# Side-chain swaps in a nanobody against a transglycosylase SLT domain

The nanobody covers a largely aromatic helical patch, edged by acidic residues and a proline-serine loop, on a transglycosylase SLT domain-containing protein from a Chloroflexota bacterium. Every structure and binding outcome here is computed, and none comes from measurement.

Target: MVLAEPRLREVLRAAGWPRSELDNAVTIAFHESRWNPRAINSDDPSGGSYGLFQINGWWKYFGEDEVGERFDPVLAVRPLYNARYALRIWRKSGWKPWSTKRFI

Starting nanobody: QVQLQESGGGLVQAGGSLRLSCAVSGIPLRRYIMYWYRQAPGKQRELVAIIRPDGSTYYADSAKGRFTISRDNTKNTVYLQMDNLKPEDTAVYYCNARTPYNDYWGQGTQVTVSS

In silico complex, binder last:
Amino acid sequence: MVLAEPRLREVLRAAGWPRSELDNAVTIAFHESRWNPRAINSDDPSGGSYGLFQINGWWKYFGEDEVGERFDPVLAVRPLYNARYALRIWRKSGWKPWSTKRFI
Amino acid sequence: QVQLQESGGGLVQAGGSLRLSCAVSGIPLRRYIMYWYRQAPGKQRELVAIIRPDGSTYYADSAKGRFTISRDNTKNTVYLQMDNLKPEDTAVYYCNARTPYNDYWGQGTQVTVSS
């Protein structure tokens, strides 16, 4: 279930992550999900955190306004979808939404 | 400047009711997930209730059936209606506003329930 690092890097490249950010994205994803694309944090009362980047359920409500696309938690366990949505967020605000940025 | 100001606490007898308010300034309430927490002396802060942007709610087991969270986006205010209060509900109650970017806390309002 958990991705190996080479596979994760392939997913990140396919999602369109810039080469300069691949190491950071690998590190963030490790601390968020330990590279498990099916990780769901039910202890997060804000409506959950989903997948490789533990994307917050808040984006379900405001993603269209904020980054041009509503976040779909049903799709969030798909590695490519999650990585592409994280890139949309990152293009807007960098790593600000991820407290795990302290590791990069 | 963002401020969350709780009010409506006080002393009430067991079985009574209180309505807490959290007046929010500096941010539009509708863009946040809103929480009520409480902390009794010597205990860890615990979640009481959540209201989400779509109006859906969550209640801790200790609050279910007795507490109701609501909000009024035109007044930028969140409420916690507390009914059938028990001495174990005695705590400082905190309002909290969150997005993926921000985590704002109020100063708290004391609720004391006498037997």
């Amino acid at each position: 279930m958990v991705l190996a690092e080479p596979r994760l890097r392939e997913v990140l490249r396919a999602a369109g992550w810039p080469r300069s950010e691949l190491d950071n994205a690998v590190t963030i994803a490790f601390h968020e999900s330990r590279w498990n694309p099916r990780a769901i944090n039910s202890d997060d009362p804000s409506g959950g955190s989903y997948g490789l980047f533990q994307i917050n359920g808040w984006w379900k409500y405001f993603g269209e306004d904020e980054v041009g696309e509503r976040f779909d938690p049903v799709l969030a366990v798909r590695p490519l979808y999650n990585a592409r949505y994280a890139l949309r967020i990152w293009r807007k605000s960098g790593w600000k939404p991820w407290s795990t940025k302290r590791f990069i | 400047q963002v401020q969350l100001q709780e009010s409506g606490g006080g002393l009430v007898q067991a079985g009574g009711s209180l309505r807490l308010s959290c007046a929010v300034s500096g941010i539009p309430l509708r863009r946040y997930i809103m929480y009520w927490y409480r902390q009794a002396p010597g205990k860890q802060r615990e979640l009481v209730a959540i209201i989400r942007p779509d109006g859906s709610t969550y209640y801790a087991d200790s609050a279910k059936g007795r507490f109701t969270i609501s909000r009024d986006n035109t007044k930028n205010t969140v409420y916690l209606q507390m009914d059938n209060l028990k001495p174990e509900d005695t705590a400082v109650y905190y309002c909290n506003a969150r997005t993926p970017y921000n985590d704002y806390w109020g100063q708290g309002t004391q609720v004391t329930v006498s037997s």

Numbering runs sequentially along each chain and follows no antibody scheme. At the start, the binder's CDR1 reaches target S46, W58 and F62, and its R31 forms salt bridges with target D65 and E66. CDR2 lies against target P45, Y61 and F62, while CDR3 meets W58, W59, S93, K96 and P97. Each round makes one swap in the incumbent, the best binder so far.

Round 1. I50V shortens a CDR2 isoleucine that rests on target P45. Computed binding is essentially unchanged, and the incumbent stays. Valine still reaches P45, although binder Y35 loses its packing on target S46. The proline contact apparently tolerates one carbon fewer.

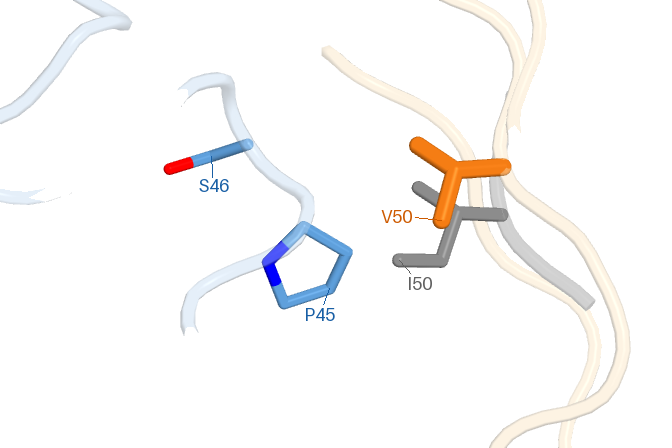
I50V is shown with target P45 and S46, with the old side chain in gray, the new one in orange and target residues in blue. Dashes in these pictures mark polar contacts in a single prediction; the text follows the consensus of the predictions, so the two can differ.

Round 2. T99I replaces a CDR3 threonine that lies against target W58. The variant ranks higher and becomes the incumbent. I99 sits on target F62 instead, and binder I33 and P100 also gain contact with that ring. Binder R31 gives up F62 and its salt bridge to E66, and I33 leaves S46. Gathering nonpolar side chains around F62 probably outweighs these losses.

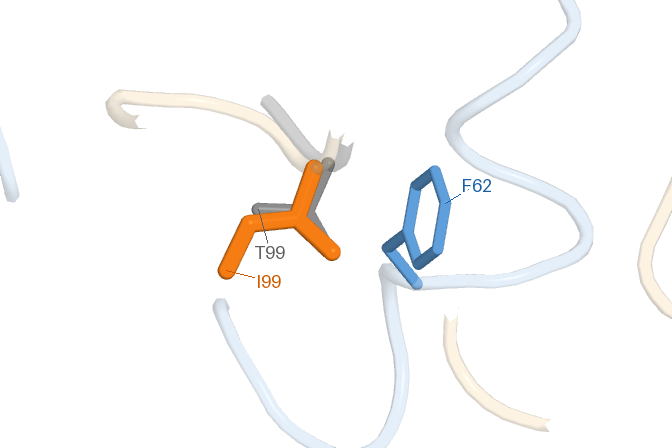
T99I is shown with target F62, the old binder laid onto the new pose.

Round 3. Y58K puts lysine in place of a CDR2 tyrosine that leans on target P45. The variant falls far behind in the prediction and is dropped. It cannot be placed reliably on the target, so its contacts are unknown. Aromatic rings stack well on proline, and a flexible, charged chain is likely a poor substitute.

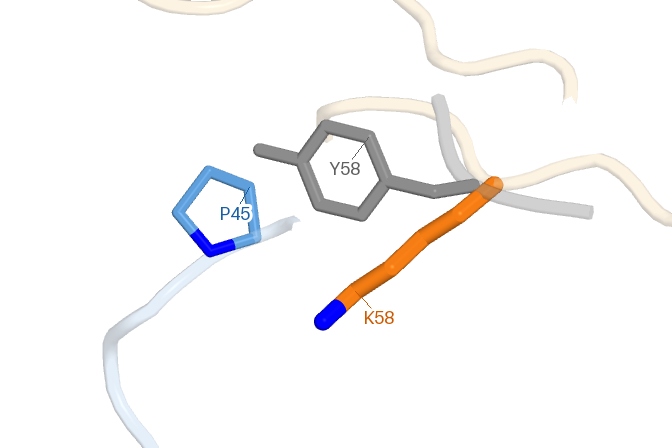
Y58K is shown with target P45.

Round 4. R52W exchanges a CDR2 arginine that hydrogen-bonds to the backbone of target P45 and lies along Y61. The swap is expected to hurt badly and is not kept. No dependable model of the complex emerges. A rigid indole probably cannot copy arginine's combination of a slender stem and a far-reaching hydrogen-bond donor.

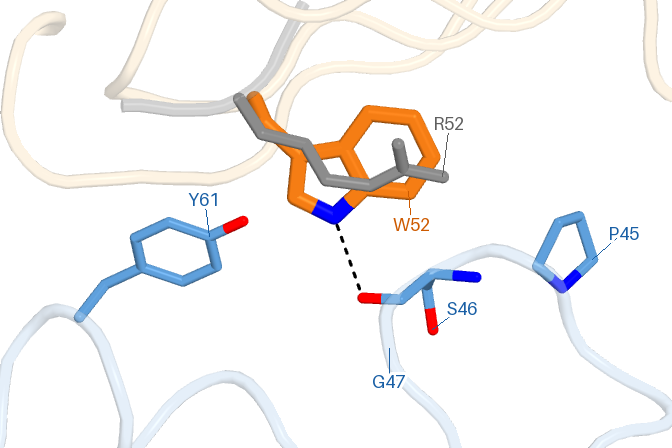
R52W is shown with target P45, S46, G47 and Y61.

Round 5. Y101N removes a CDR3 ring that contacts target W59, K92 and S93. Computed binding goes down, so tyrosine stays. N101 makes only a hydrogen bond to S93, while binder I33 picks up target Y61. Lost packing may contribute, though one substitution cannot show that a ring is required.

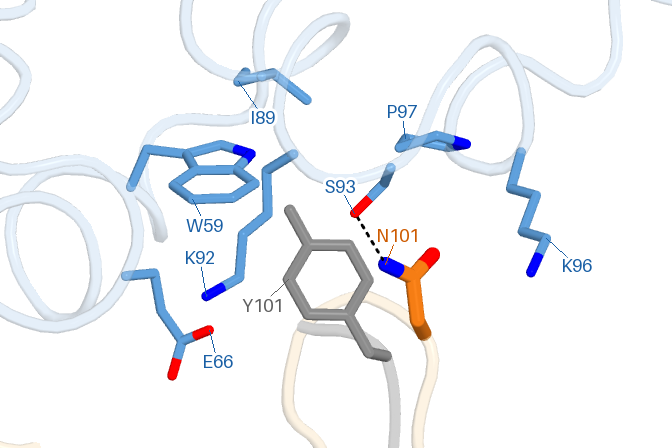
Y101N is shown with nearby target residues, including W59, K92 and S93.

Round 6. Y58F takes the hydroxyl off the binder tyrosine that sits on target P45. The two designs rank about level, and the incumbent is retained. Phenylalanine keeps the proline contact. Set beside the lysine result, this suggests that the ring matters and the hydroxyl adds little.

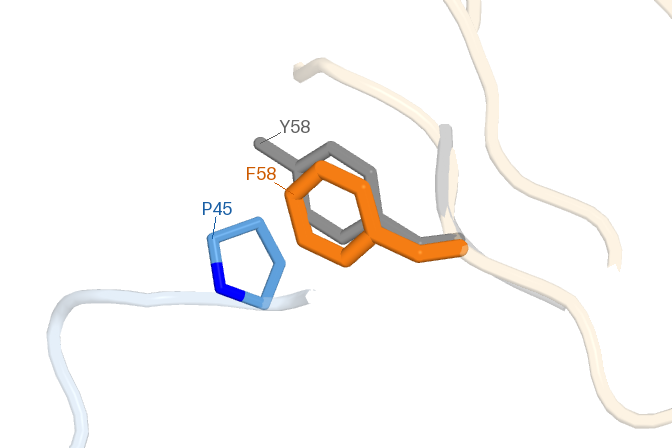
Y58F is shown with target P45.

Round 7. P53L replaces a CDR2 proline that touches target Y61. The variant ranks lower and is set aside. Leucine reaches both Y61 and F62, so the contacts alone do not explain the decline. Proline restricts the backbone and may help hold this loop in shape.

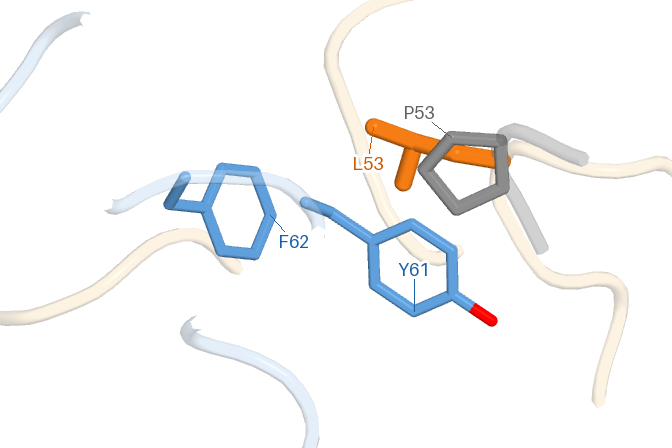
P53L is shown with target Y61 and F62.

Round 8. P100V alters the CDR3 proline nestled against target W58, W59 and F62. The prediction barely moves, and proline is kept. Valine contacts W59, F62 and E66, while binder Y101 gains target W58 and P97 and loses its packing on S93. Either compact nonpolar residue seems to serve, with the neighbouring ring adjusting.

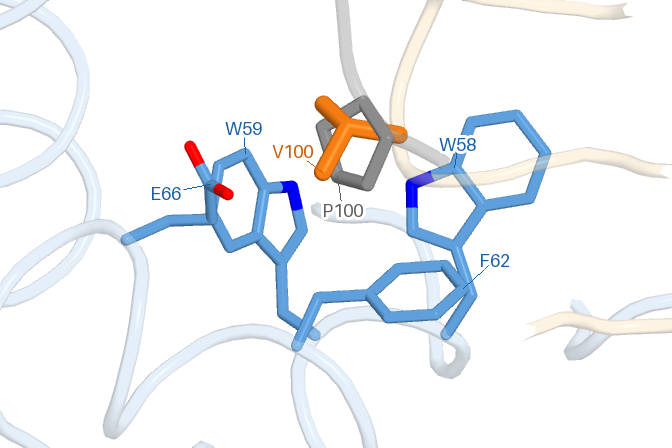
P100V is shown with target W58, W59, F62 and E66.

Round 9. I50L moves the branch point of the binder isoleucine on target P45. This variant comes out ahead in the prediction and takes over as incumbent. Leucine stays on P45, and the binder gains three other contacts: framework L47 with P45, I33 with S46, and a hydrogen bond from R52 to the S46 backbone. Since the size is unchanged, leucine's shape probably lets the target loop settle more closely.

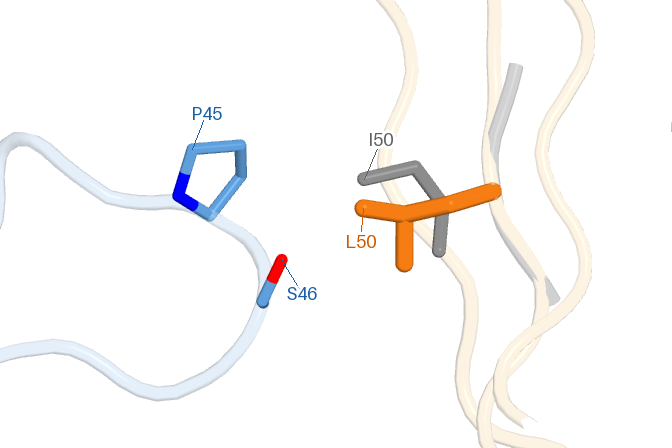
I50L is shown with target P45 and S46.

Round 10. I99M puts a longer, unbranched chain where the binder's isoleucine meets target F62. Computed binding goes up, and the swap is carried forward alongside L50. Methionine keeps F62 and extends to target E66. Its flexibility likely lets it follow the aromatic surface and cover more of the helix.

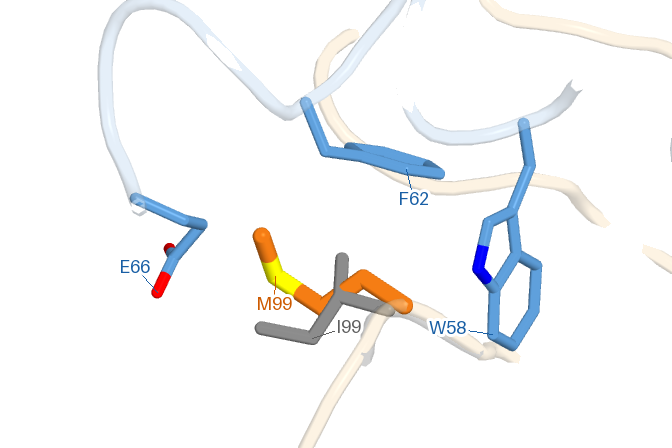
I99M is shown with target W58, F62 and E66.

Round 11. I33M changes the CDR1 isoleucine that spans target S46, W58 and F62. No real change in binding is predicted, so isoleucine remains. Methionine touches the same three residues, suggesting that its extra reach finds nothing further here.

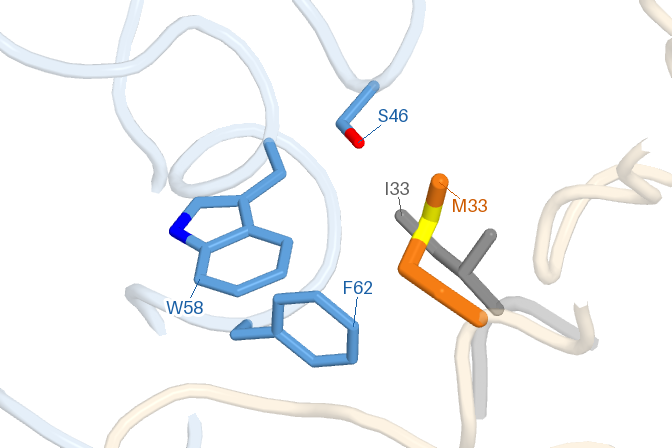
I33M is shown with target S46, W58 and F62.

Round 12. Y101E introduces an acid in place of the binder tyrosine, which now hydrogen-bonds to target S93 as well as lying against W59, K92 and S93. The variant ranks about even with the incumbent and is not adopted. Glutamate retains only the hydrogen bond, so the ring's packing appears dispensable. The contacts do not explain why it fares better than asparagine did in an earlier incumbent. Attraction to nearby target lysines is possible, but no salt bridge appears.

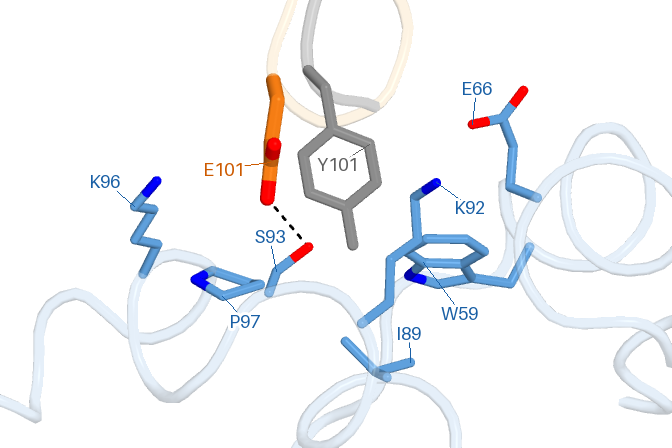
Y101E is shown with nearby target residues, including W59, K92, S93 and K96.

Round 13. Y101F removes the hydroxyl from that same tyrosine, with its packing on target W59, K92 and S93 and its hydrogen bond to S93. Computed binding holds steady, and the incumbent stands. Phenylalanine preserves the packing without the hydrogen bond, the reverse of glutamate. Neither interaction seems essential by itself.

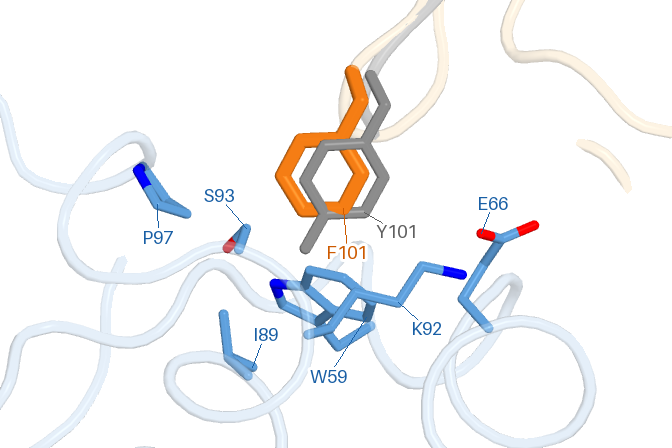
Y101F is shown with nearby target residues, including W59, K92 and S93.

Round 14. R98V shortens and neutralizes a CDR3 arginine that lies against target W58. The variant ranks far lower and is discarded. Valine still touches W58, so the contacts leave the size of the drop unexplained. Arginine may offer a cation-π interaction with the indole, or support the CDR3 conformation, in a way valine cannot.

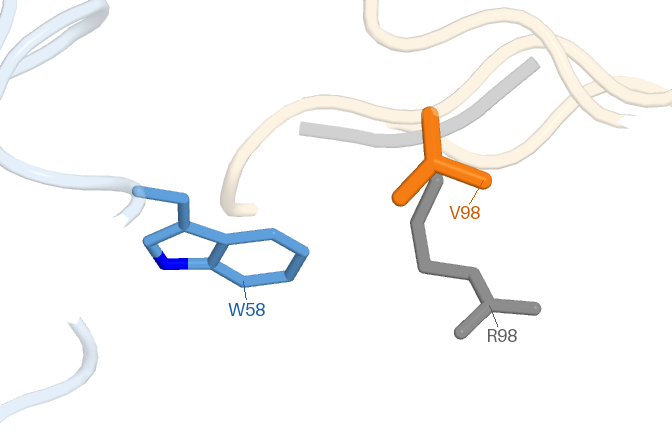
R98V is shown with target W58.

Round 15. Y58R places arginine at the binder position whose ring covers target P45. Computed binding drops sharply, and tyrosine is retained. As with lysine, the prediction finds no trustworthy binding arrangement. Although target D43 and D44 directly precede the proline, positive charge does not appear to make up for the missing ring.

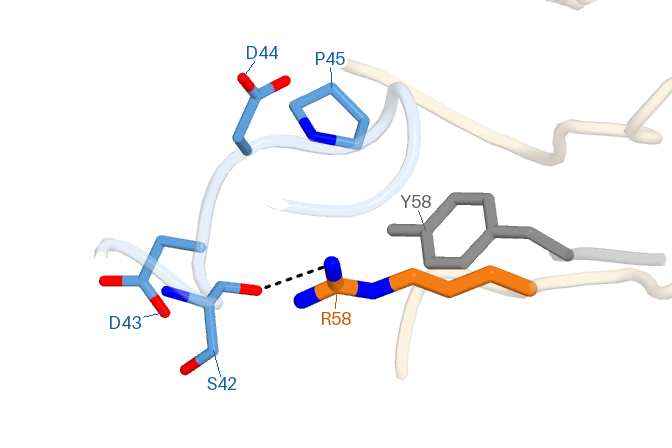
Y58R is shown with target S42, D43, D44 and P45.

Round 16. S56W enlarges a CDR2 serine that only grazes target Y61. This is expected to hurt greatly, and the incumbent is unchanged. The tryptophan merely brushes target P45. Binder L50 gains S46 and R52 gains a hydrogen bond to Y61, but L47 leaves P45, and the hydrogen bonds from R52 to P45 and Y101 to S93 disappear. The bulk probably shifts the binder while adding little contact of its own.

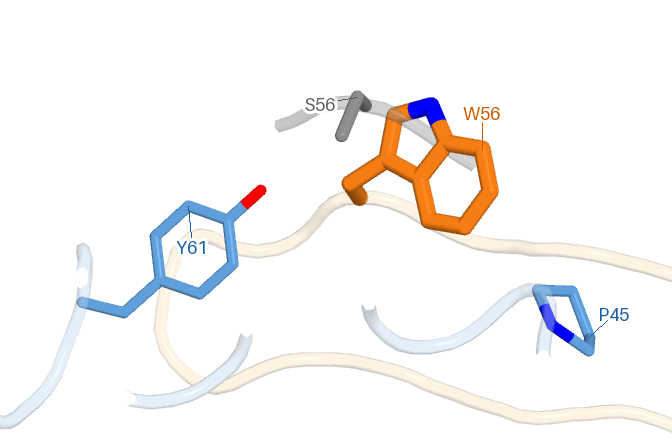
S56W is shown with target P45 and Y61.

Round 17. Y35Q replaces a CDR1 tyrosine that hydrogen-bonds to target S46. The variant comes out well behind in the prediction, a large loss, and is rejected. Glutamine finds no stable partner on the target. Binder M99 also loses E66, and Y101 loses its hydrogen bond to S93. The rigid ring likely positions the hydroxyl and supports the surrounding interface.

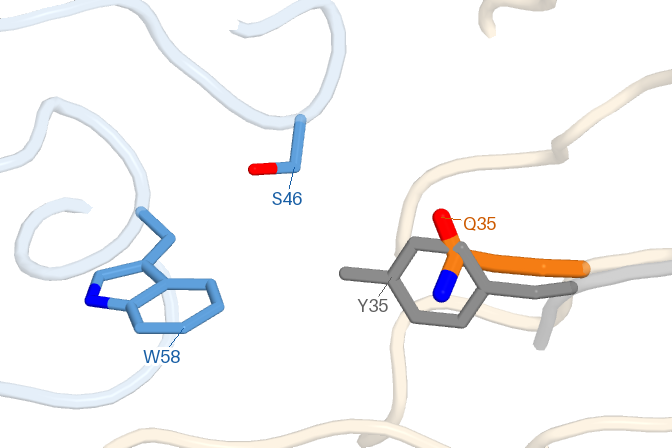
Y35Q is shown with target S46 and W58.

Round 18. L50F puts an aromatic ring in place of the binder leucine on target P45. Computed binding goes down steeply, so leucine stays. F50 touches both P45 and S46, and binder Y35 gains packing on S46. However, L47 loses P45, and Y101 loses both K92 and its hydrogen bond to S93. A site that accepts valine, isoleucine and leucine is probably too tight for the ring.

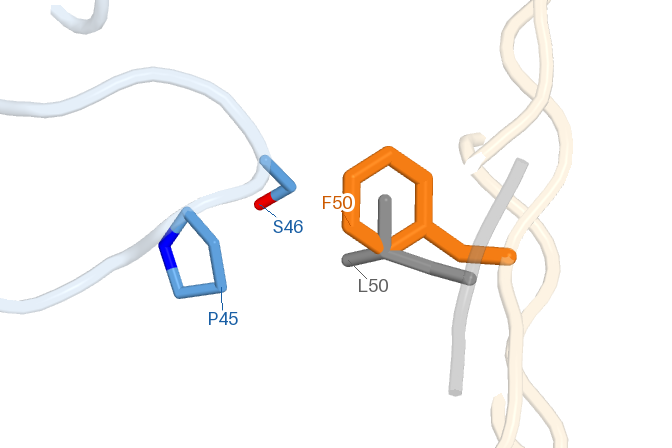
L50F is shown with target P45 and S46.

The best design overall is the incumbent from round 10, which differs from the start by I50L and T99M. It ranks far higher than the start in predicted binding, and its interface is modelled with confidence.

Final nanobody: QVQLQESGGGLVQAGGSLRLSCAVSGIPLRRYIMYWYRQAPGKQRELVALIRPDGSTYYADSAKGRFTISRDNTKNTVYLQMDNLKPEDTAVYYCNARMPYNDYWGQGTQVTVSS

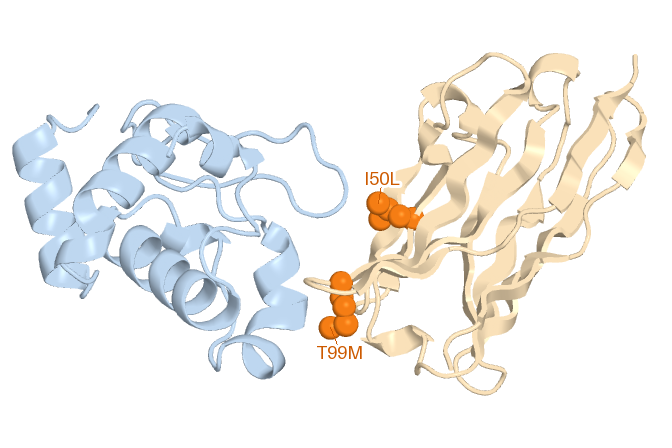
The whole final complex is shown with the target in pale blue, the binder in pale orange and the side chains that differ from the start as orange spheres.

On the target's P45 and S46 loop, the predictions favor a close-fitting set of binder side chains: leucine at 50, tyrosine or phenylalanine at 58, and Y35 and R52 supplying hydrogen bonds. On the aromatic patch of W58, W59, Y61 and F62, they favor nonpolar cover from methionine at 99, isoleucine or methionine at 33, and proline or valine at 100, with P53 and R98 retained. Binder R31 pairs with target D65, D54 hydrogen-bonds to Y61 and L47 rests on P45, though none of these three was varied. Position 101 is more permissive, accepting tyrosine, phenylalanine or glutamate, although asparagine ranks lower.

The predictions argue against bulky rings at binder positions 50, 52 and 56, positive charge at 58, glutamine at 35, leucine at 53 and valine at 98. An added local contact is not enough by itself, and the fit of the whole interface appears to count for more.